# Reshaping a minibinder for a DUF3800 domain-containing protein

The target is a DUF3800 domain-containing protein from Spirochaetae bacterium HGW-Spirochaetae-2.

Target sequence: MDLYFDESGTLTQRYCETNPYFIIAMVRPLDKDKLKRAYKRFIQENLDKLKRLDNGENKMFKDGKFVELKGSQFNREMRQEFVKYFARNNYFQLYYILVDNSLIKPHFCDNTARAFNYIIKLSLKFYFNKGLLPDEDYNLQFDERNEKTETKHFLENYLRTEFLLDQTLTHEIHVQYFDSADNMLVQVADVLANILYAHKRTNAYLREINYLYQNGYLKYVFRFPYNGNHGV

Starting binder: SDYEEKKKLFFDNAKRFLENVKEFDDKFINGDDFDDDEFDEIEKMANELHRIADLLGISFLDLVKEFFKYVESQ

The predicted pose of the binder on its target:
Amino acid sequence: MDLYFDESGTLTQRYCETNPYFIIAMVRPLDKDKLKRAYKRFIQENLDKLKRLDNGENKMFKDGKFVELKGSQFNREMRQEFVKYFARNNYFQLYYILVDNSLIKPHFCDNTARAFNYIIKLSLKFYFNKGLLPDEDYNLQFDERNEKTETKHFLENYLRTEFLLDQTLTHEIHVQYFDSADNMLVQVADVLANILYAHKRTNAYLREINYLYQNGYLKYVFRFPYNGNHGV
Amino acid sequence: SDYEEKKKLFFDNAKRFLENVKEFDDKFINGDDFDDDEFDEIEKMANELHRIADLLGISFLDLVKEFFKYVESQ
Repeated sequence: MDLYFDESGTLTQRYCETNPYFIIAMVRPLDKDKLKRAYKRFIQENLDKLKRLDNGENKMFKDGKFVELKGSQFNREMRQEFVKYFARNNYFQLYYILVDNSLIKPHFCDNTARAFNYIIKLSLKFYFNKGLLPDEDYNLQFDERNEKTETKHFLENYLRTEFLLDQTLTHEIHVQYFDSADNMLVQVADVLANILYAHKRTNAYLREINYLYQNGYLKYVFRFPYNGNHGV
Repeated sequence: SDYEEKKKLFFDNAKRFLENVKEFDDKFINGDDFDDDEFDEIEKMANELHRIADLLGISFLDLVKEFFKYVESQ
């Protein structure tokens, strides 16, 4: 099974007043080929709007050519159109990790790469233990900004070691890092992470979030810190 | 034999790893101050387990299956 991850916001207690949340989106394709075709059609149909939203900042376009989606460049209307477009043919499932930065202690984030990896491990262990994800082989795909050269294989070894030894998973788990420009579904995760991030800051997307939940796309929101309120 | 000694080393380190992970999770699951030194120890132990499996020429998954048989026999 392939899982695609990206995040929105900043993992920080120190600046939690201006950065209250950090969000990770995990996309589970149910039909990967159809989801990729939907991505390509969405770009084609919205190319002029996306170029205007990029506004010469070279986040989504370079030398006038489309490179990748960036949720941070979206406005409210494009976020609403994205949800409407992708949430209609049951091509994917969506899981969020929602970190409330005001509830973590000041030094939790001293090494943000390790804190990120720990939060990924906690959420996946929860999903496996609750039967939200089946026991099978996994390939986890991340933006390479979440990798340091020294720690390239650390998350994979961390997950494999813990999950196999404690029987959380009886199959293989692999981790891969990509330039997001080369991975359409990491870009889909980026946009979906940004939508919840924008919602938590503005309260403007309740209809879209409820639609995703009620129609079986949004499967779970794992909240960190984990304080016992995450029971089924 | 050297093979059996390395396997026993793996089994002992696997038990210690599980204990340390449990203690770490009991402490930090609620977002308390993350101790980089304790996490470094978890990283070292995970890497050591994979290094021992490589030295034995056995897949990590297969060696973990042997660990479960060892634990059940104790």

All structures and changes in binding described here were computed, and none was measured.

## Contacts along the binder's three helices

The first candidate made the change H50Q in helix 2 of the binder, where histidine lay against the target's N157 and R160 and hydrogen-bonded to T161. The change was predicted to be neutral, so the starting binder remained the working design. Glutamine hydrogen-bonded to R160 and T161, apparently an even trade between polar side chains.

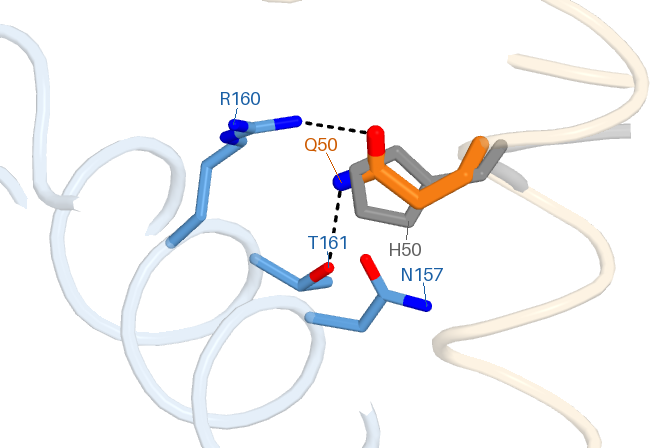
H50Q beside the target's N157, R160 and T161, with the old side chain gray, the new one orange and target residues blue. Only one of the repeated predictions is pictured each time, with dashes for its possible hydrogen bonds; the description keeps to bonds found in a majority of the models.

Next came L18Q, F24L and I29F in helix 1. L18 had touched the target's L165 and D166, F24 its Y118, and I29 its L122 and Y226. This candidate ranked better and became the working design. Q18 hydrogen-bonded to the backbone of L165, L24 only grazed Y118, and F29 covered L122 and Y226, a greasy patch that plausibly suits a ring. The binder's F17 also reached the target's Y158. No single change could be credited.

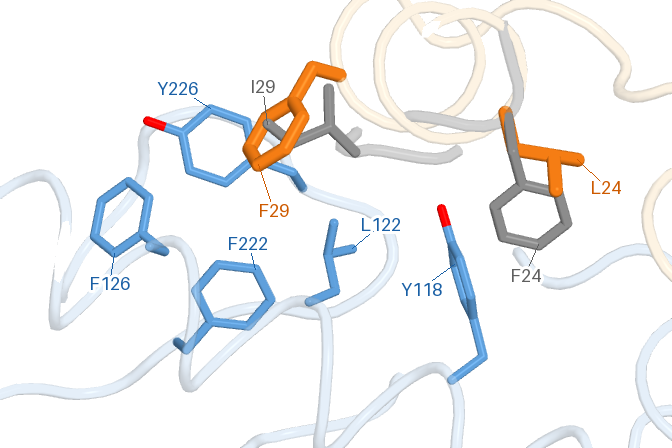
I29F and F24L near the target's Y118, L122 and Y226, with the old binder laid onto the new pose.

F17N, L24I and H50L were then combined. F17 had nestled among the target's Y158, T161, E162 and L165, L24 had brushed Y118, and H50 had hydrogen-bonded to N157 and T161. The modelled interface deteriorated sharply. N17 kept only L165, I24 still skimmed Y118, and L50 made no hydrogen bonds. Losing both the ring and the polar contacts probably mattered, though their shares were unclear.

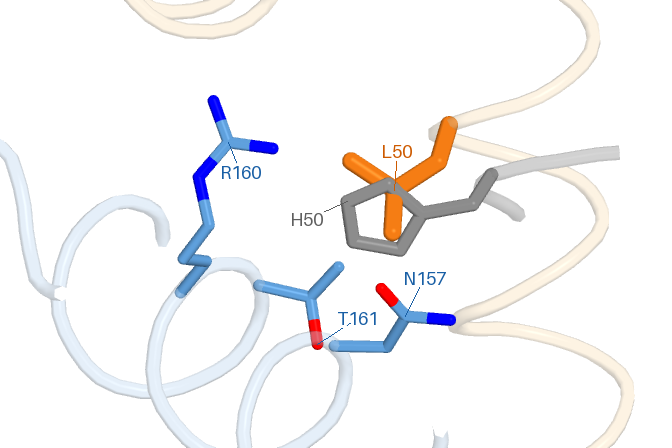
H50L with the target's N157, R160 and T161.

In helix 3, L61N replaced a leucine resting on the target's L164. The candidate ranked about the same and was not kept. Asparagine still met L164 and added a hydrogen bond to the target's E172, which may have offset the loss of hydrophobic surface.

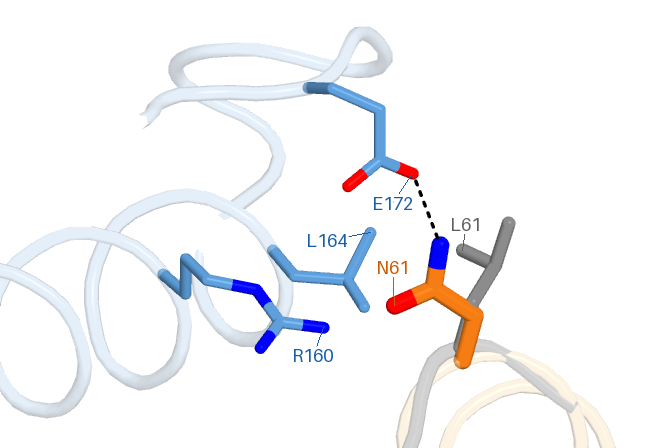
L61N near the target's R160, L164 and E172.

Another candidate carried Q18V, F29S and L49E. Q18 had bonded to the backbone of the target's L165, F29 had covered L122 and Y226, and L49 had lightly touched T161 and L165. It was predicted to bind more weakly. Valine stayed against L165 without the hydrogen bond, while neither S29 nor E49 held a lasting contact. Any of these losses could have contributed.

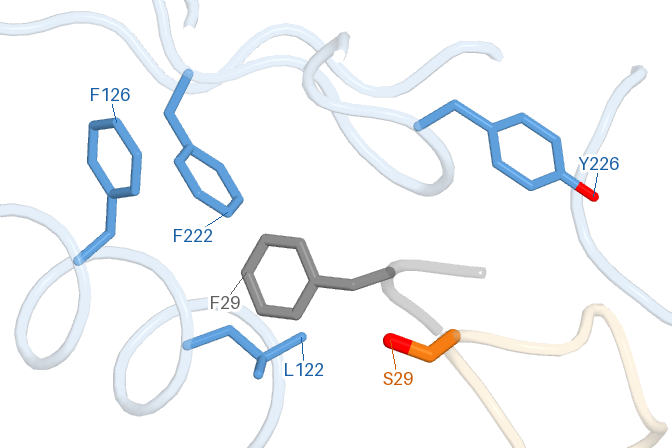
F29S facing the target's L122, F126, F222 and Y226.

## Around the target's Y118, F154 and E162

L24A shortened a binder side chain that only grazed the target's Y118. The candidate ranked far worse. Alanine grazed Y118 too, so the local contacts did not explain the drop. However, the binder's F17, F34 and F39 lost contact with the target's Y158, K105 and F108, respectively, suggesting that leucine helped hold its neighbours in place.

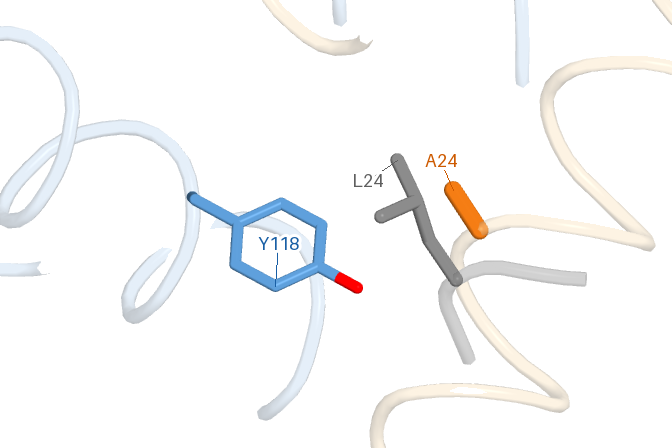
L24A next to the target's Y118.

The binder's N47 lay against the target's F154 and hydrogen-bonded to N157. Changing it with N47Y was predicted to be strongly deleterious. Tyrosine touched N157 but lost the hydrogen bond and the F154 contact, and the binder's F17 again left Y158. The ring was probably too bulky for a site suited to a small amide.

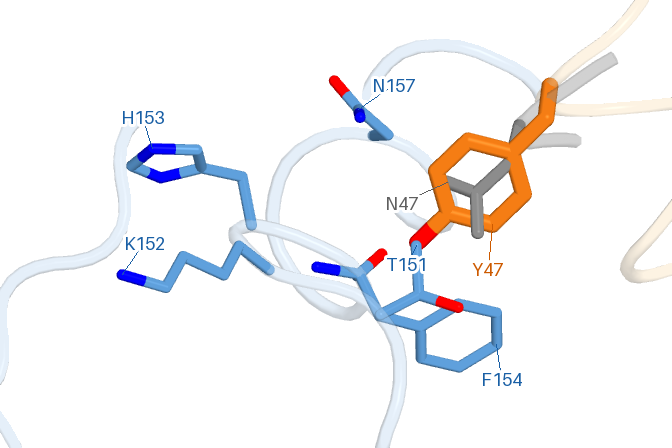
N47Y beside the target's H153, F154 and N157.

V21N put an amide where the binder's valine had touched the target's E162. Predicted binding was much weaker. Asparagine did hydrogen-bond to E162, but the binder's F17 lost Y158 and its F28 shifted from F108 toward L122 and Y226. The new bond seems to have come at the expense of the surrounding fit.

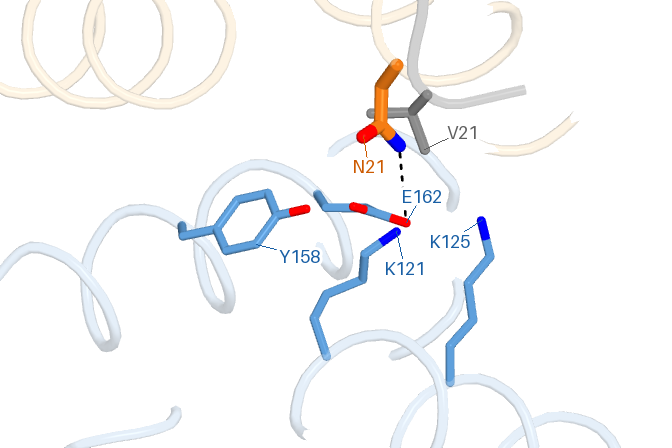
V21N among the target's K121, K125, Y158 and E162.

E43Y, N47L and F68Y followed together. E43 had hydrogen-bonded to the target's N117 and leaned on F154 and Y158, N47 had bonded to N157, and F68 had met L165 and Q167. This candidate ranked far worse. Y43 kept only F154 and L47 hardly reached N157, although Y68 gained a hydrogen bond to the backbone of L165. The polar contacts lost from helix 2 may have outweighed that gain.

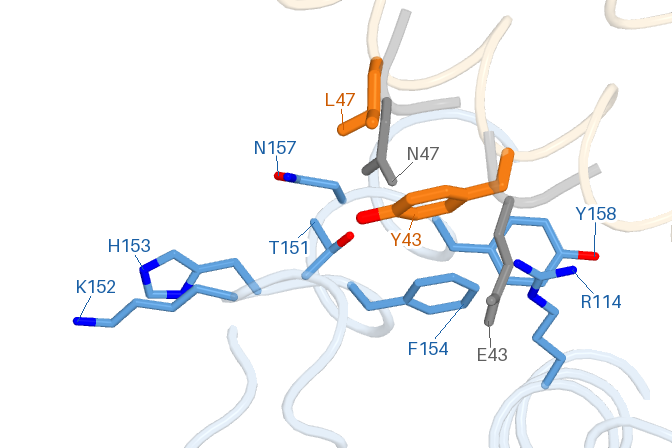
E43Y and N47L near the target's R114, F154, N157 and Y158.

V21S returned to the valine beside the target's E162. The modelled interface improved, and this became the working design. Serine hydrogen-bonded to E162 as asparagine had, but the binder's F17 and F28 kept their partners. A small hydroxyl could probably satisfy the carboxylate without the crowding caused by a larger amide.

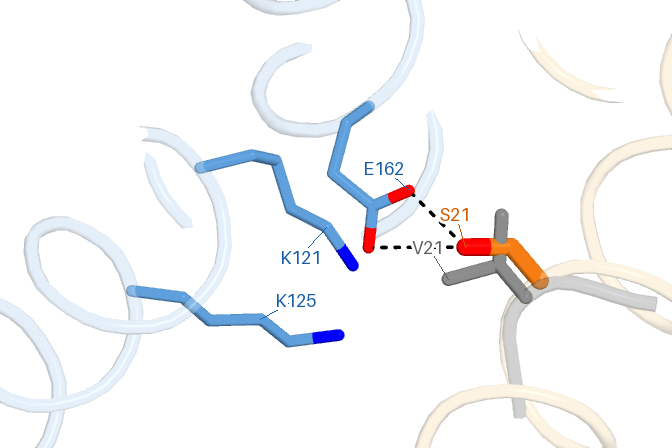
V21S with the target's K121, K125 and E162.

## The binder's helix 2 and the end of helix 1

The next candidate combined E43L, H50Q and L61I. E43 had touched the target's R114, F154 and Y158 and bonded to N117, H50 had bonded to N157 and T161, and L61 had rested on L164. It ranked worse. Leucine kept glutamate's neighbours except N117, Q50 bonded only to R160, and I61 touched L164 and E172. Removing an acid beside the positive R114 was one possible cost.

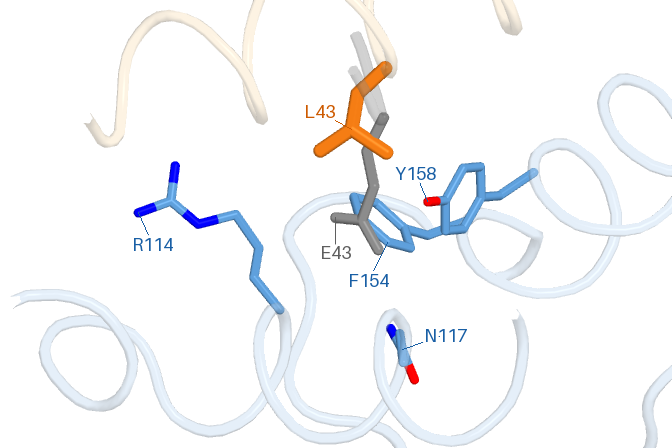
E43L among the target's R114, N117, F154 and Y158.

H50Q was then tried alone on the working design, whose histidine contacted the target's N157, R160 and T161. It was again predicted to be neutral and was left out. Glutamine touched N157 and hydrogen-bonded to R160. This tolerance suggested that the previous candidate's decline involved E43L or L61I.

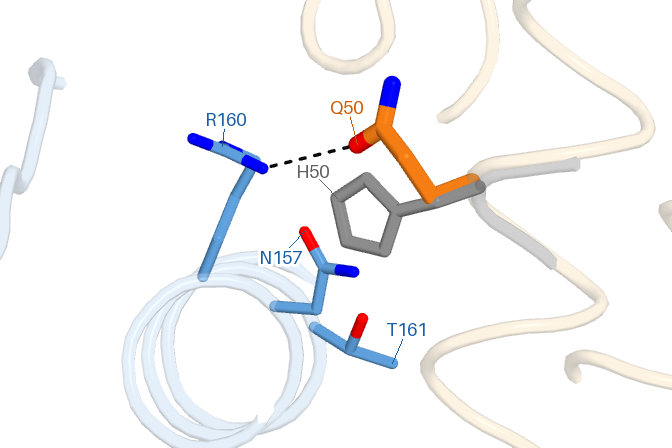
H50Q alongside the target's N157, R160 and T161.

F29P replaced the binder ring covering the target's L122 and Y226. The change was predicted to be deleterious. Like serine earlier, proline made no persistent contact with the target, so this patch probably needed a large hydrophobic side chain. Proline may also have strained the end of the helix.

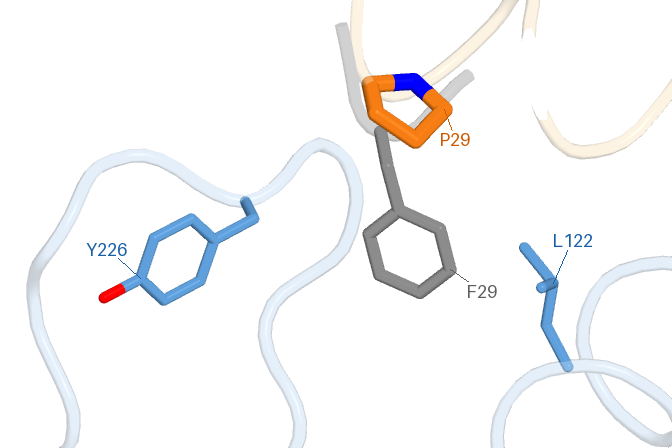
F29P opposite the target's L122 and Y226.

One position back, F28P altered a phenylalanine set among the target's F108, Y118 and F224. The candidate was predicted to bind more weakly. Proline still met Y118 and F224 but not F108, presumably because its small ring could not span the aromatic cluster.

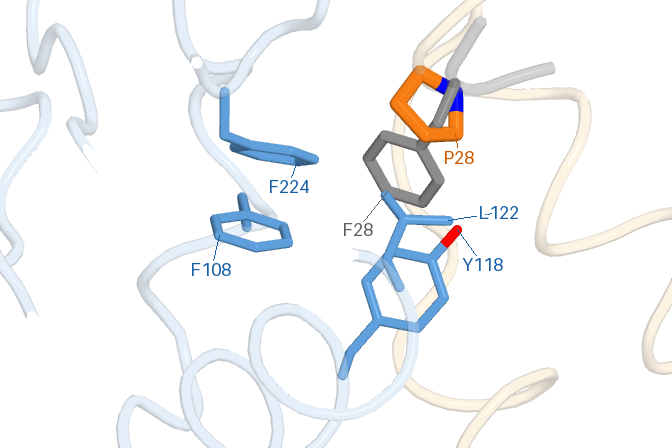
F28P with the target's F108, Y118, L122 and F224.

## Around the target's Y158 and T161

L24R, D32K and A46E introduced new charges together. L24 had rested on the target's Y118, D32 had brushed K105, and A46 had sat against T161. The modelled interface deteriorated greatly. R24 formed a salt bridge with E162 but came close to the positive K121, and K32 held no steady contact. E46 pressed against Y158 and T161, while the binder's F17 lost Y158. Repulsion and crowding were both plausible causes.

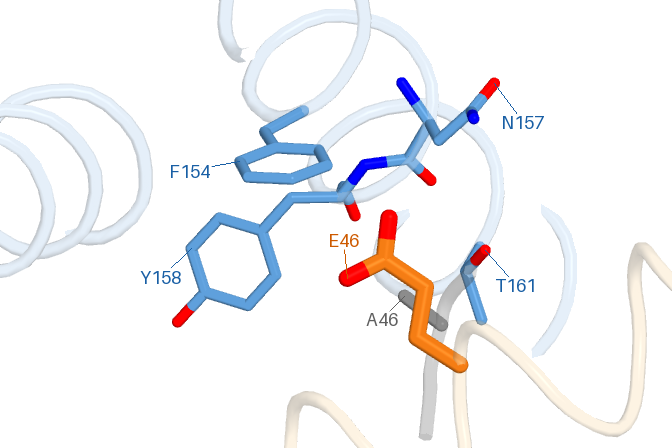
A46E near the target's F154, N157, Y158 and T161.

L49N changed a binder leucine that only skimmed the target's T161 and L165. It ranked worse. Asparagine made no stable target contact, and the binder's E43 lost N117 and Y158. Leucine may have steadied helix 2 through hydrophobic packing, which neither asparagine nor the earlier glutamate would supply.

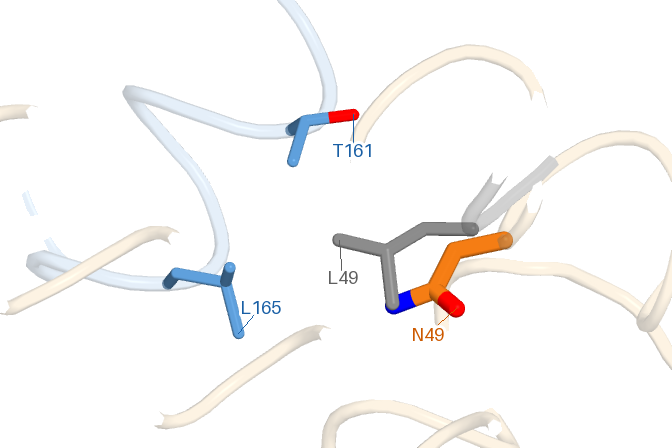
L49N near the target's T161 and L165.

A46H enlarged the binder's alanine that sat against the target's T161. This was predicted to be strongly deleterious. Histidine reached F154, N157, Y158 and T161, yet the binder's F17 lost Y158, as it had in the candidate carrying glutamate here. The extra contacts probably reflected crowding in a space that suited a methyl group.

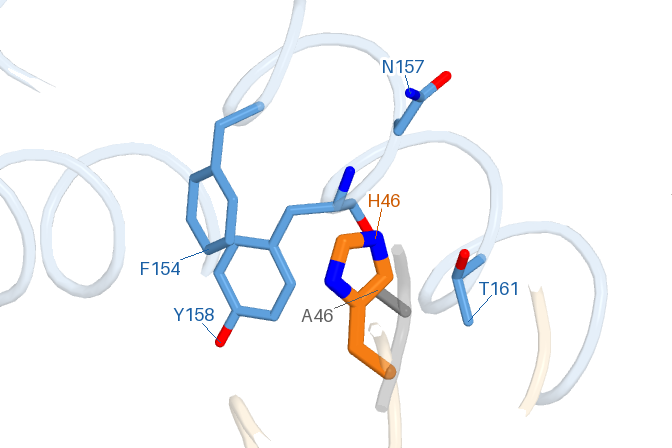
A46H against the target's F154, N157, Y158 and T161.

## The interface as a whole

The best design overall carried L18Q, V21S, F24L and I29F. It ranked far better than the starting binder, and its interface was predicted with confidence.

Final binder: SDYEEKKKLFFDNAKRFQENSKELDDKFFNGDDFDDDEFDEIEKMANELHRIADLLGISFLDLVKEFFKYVESQ

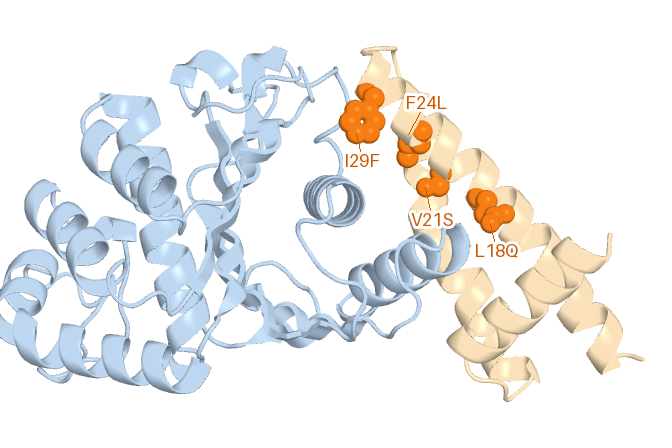
The final complex, with the target pale blue, the binder pale orange and side chains that differ from the start as orange spheres.

The predictions favored large hydrophobic side chains at binder positions 17, 28 and 29. F17 lay against the target's Y158 and L165, F28 in the cluster of F108, Y118 and F224, and F29 over L122 and Y226. The contact between F17 and Y158 was missing from every candidate that ranked far worse. The binder's F60, V64, F67 and F68 covered the target's L164 and L165, though none was changed alone.

Polar contacts were favored where they fitted: serine at binder position 21 for the target's E162, asparagine at 47 for N157, and histidine or glutamine at 50. Q18 and E43 also made hydrogen bonds but were tested only in combinations. The binder's D25, D33 and D40, never varied, paired with the target's lysines and R114.

The predictions argued against bulk at binder positions 46 and 47, asparagine at 21, proline at 28 or 29, and giving up leucine at 24 or 49, however slight its contact with the target.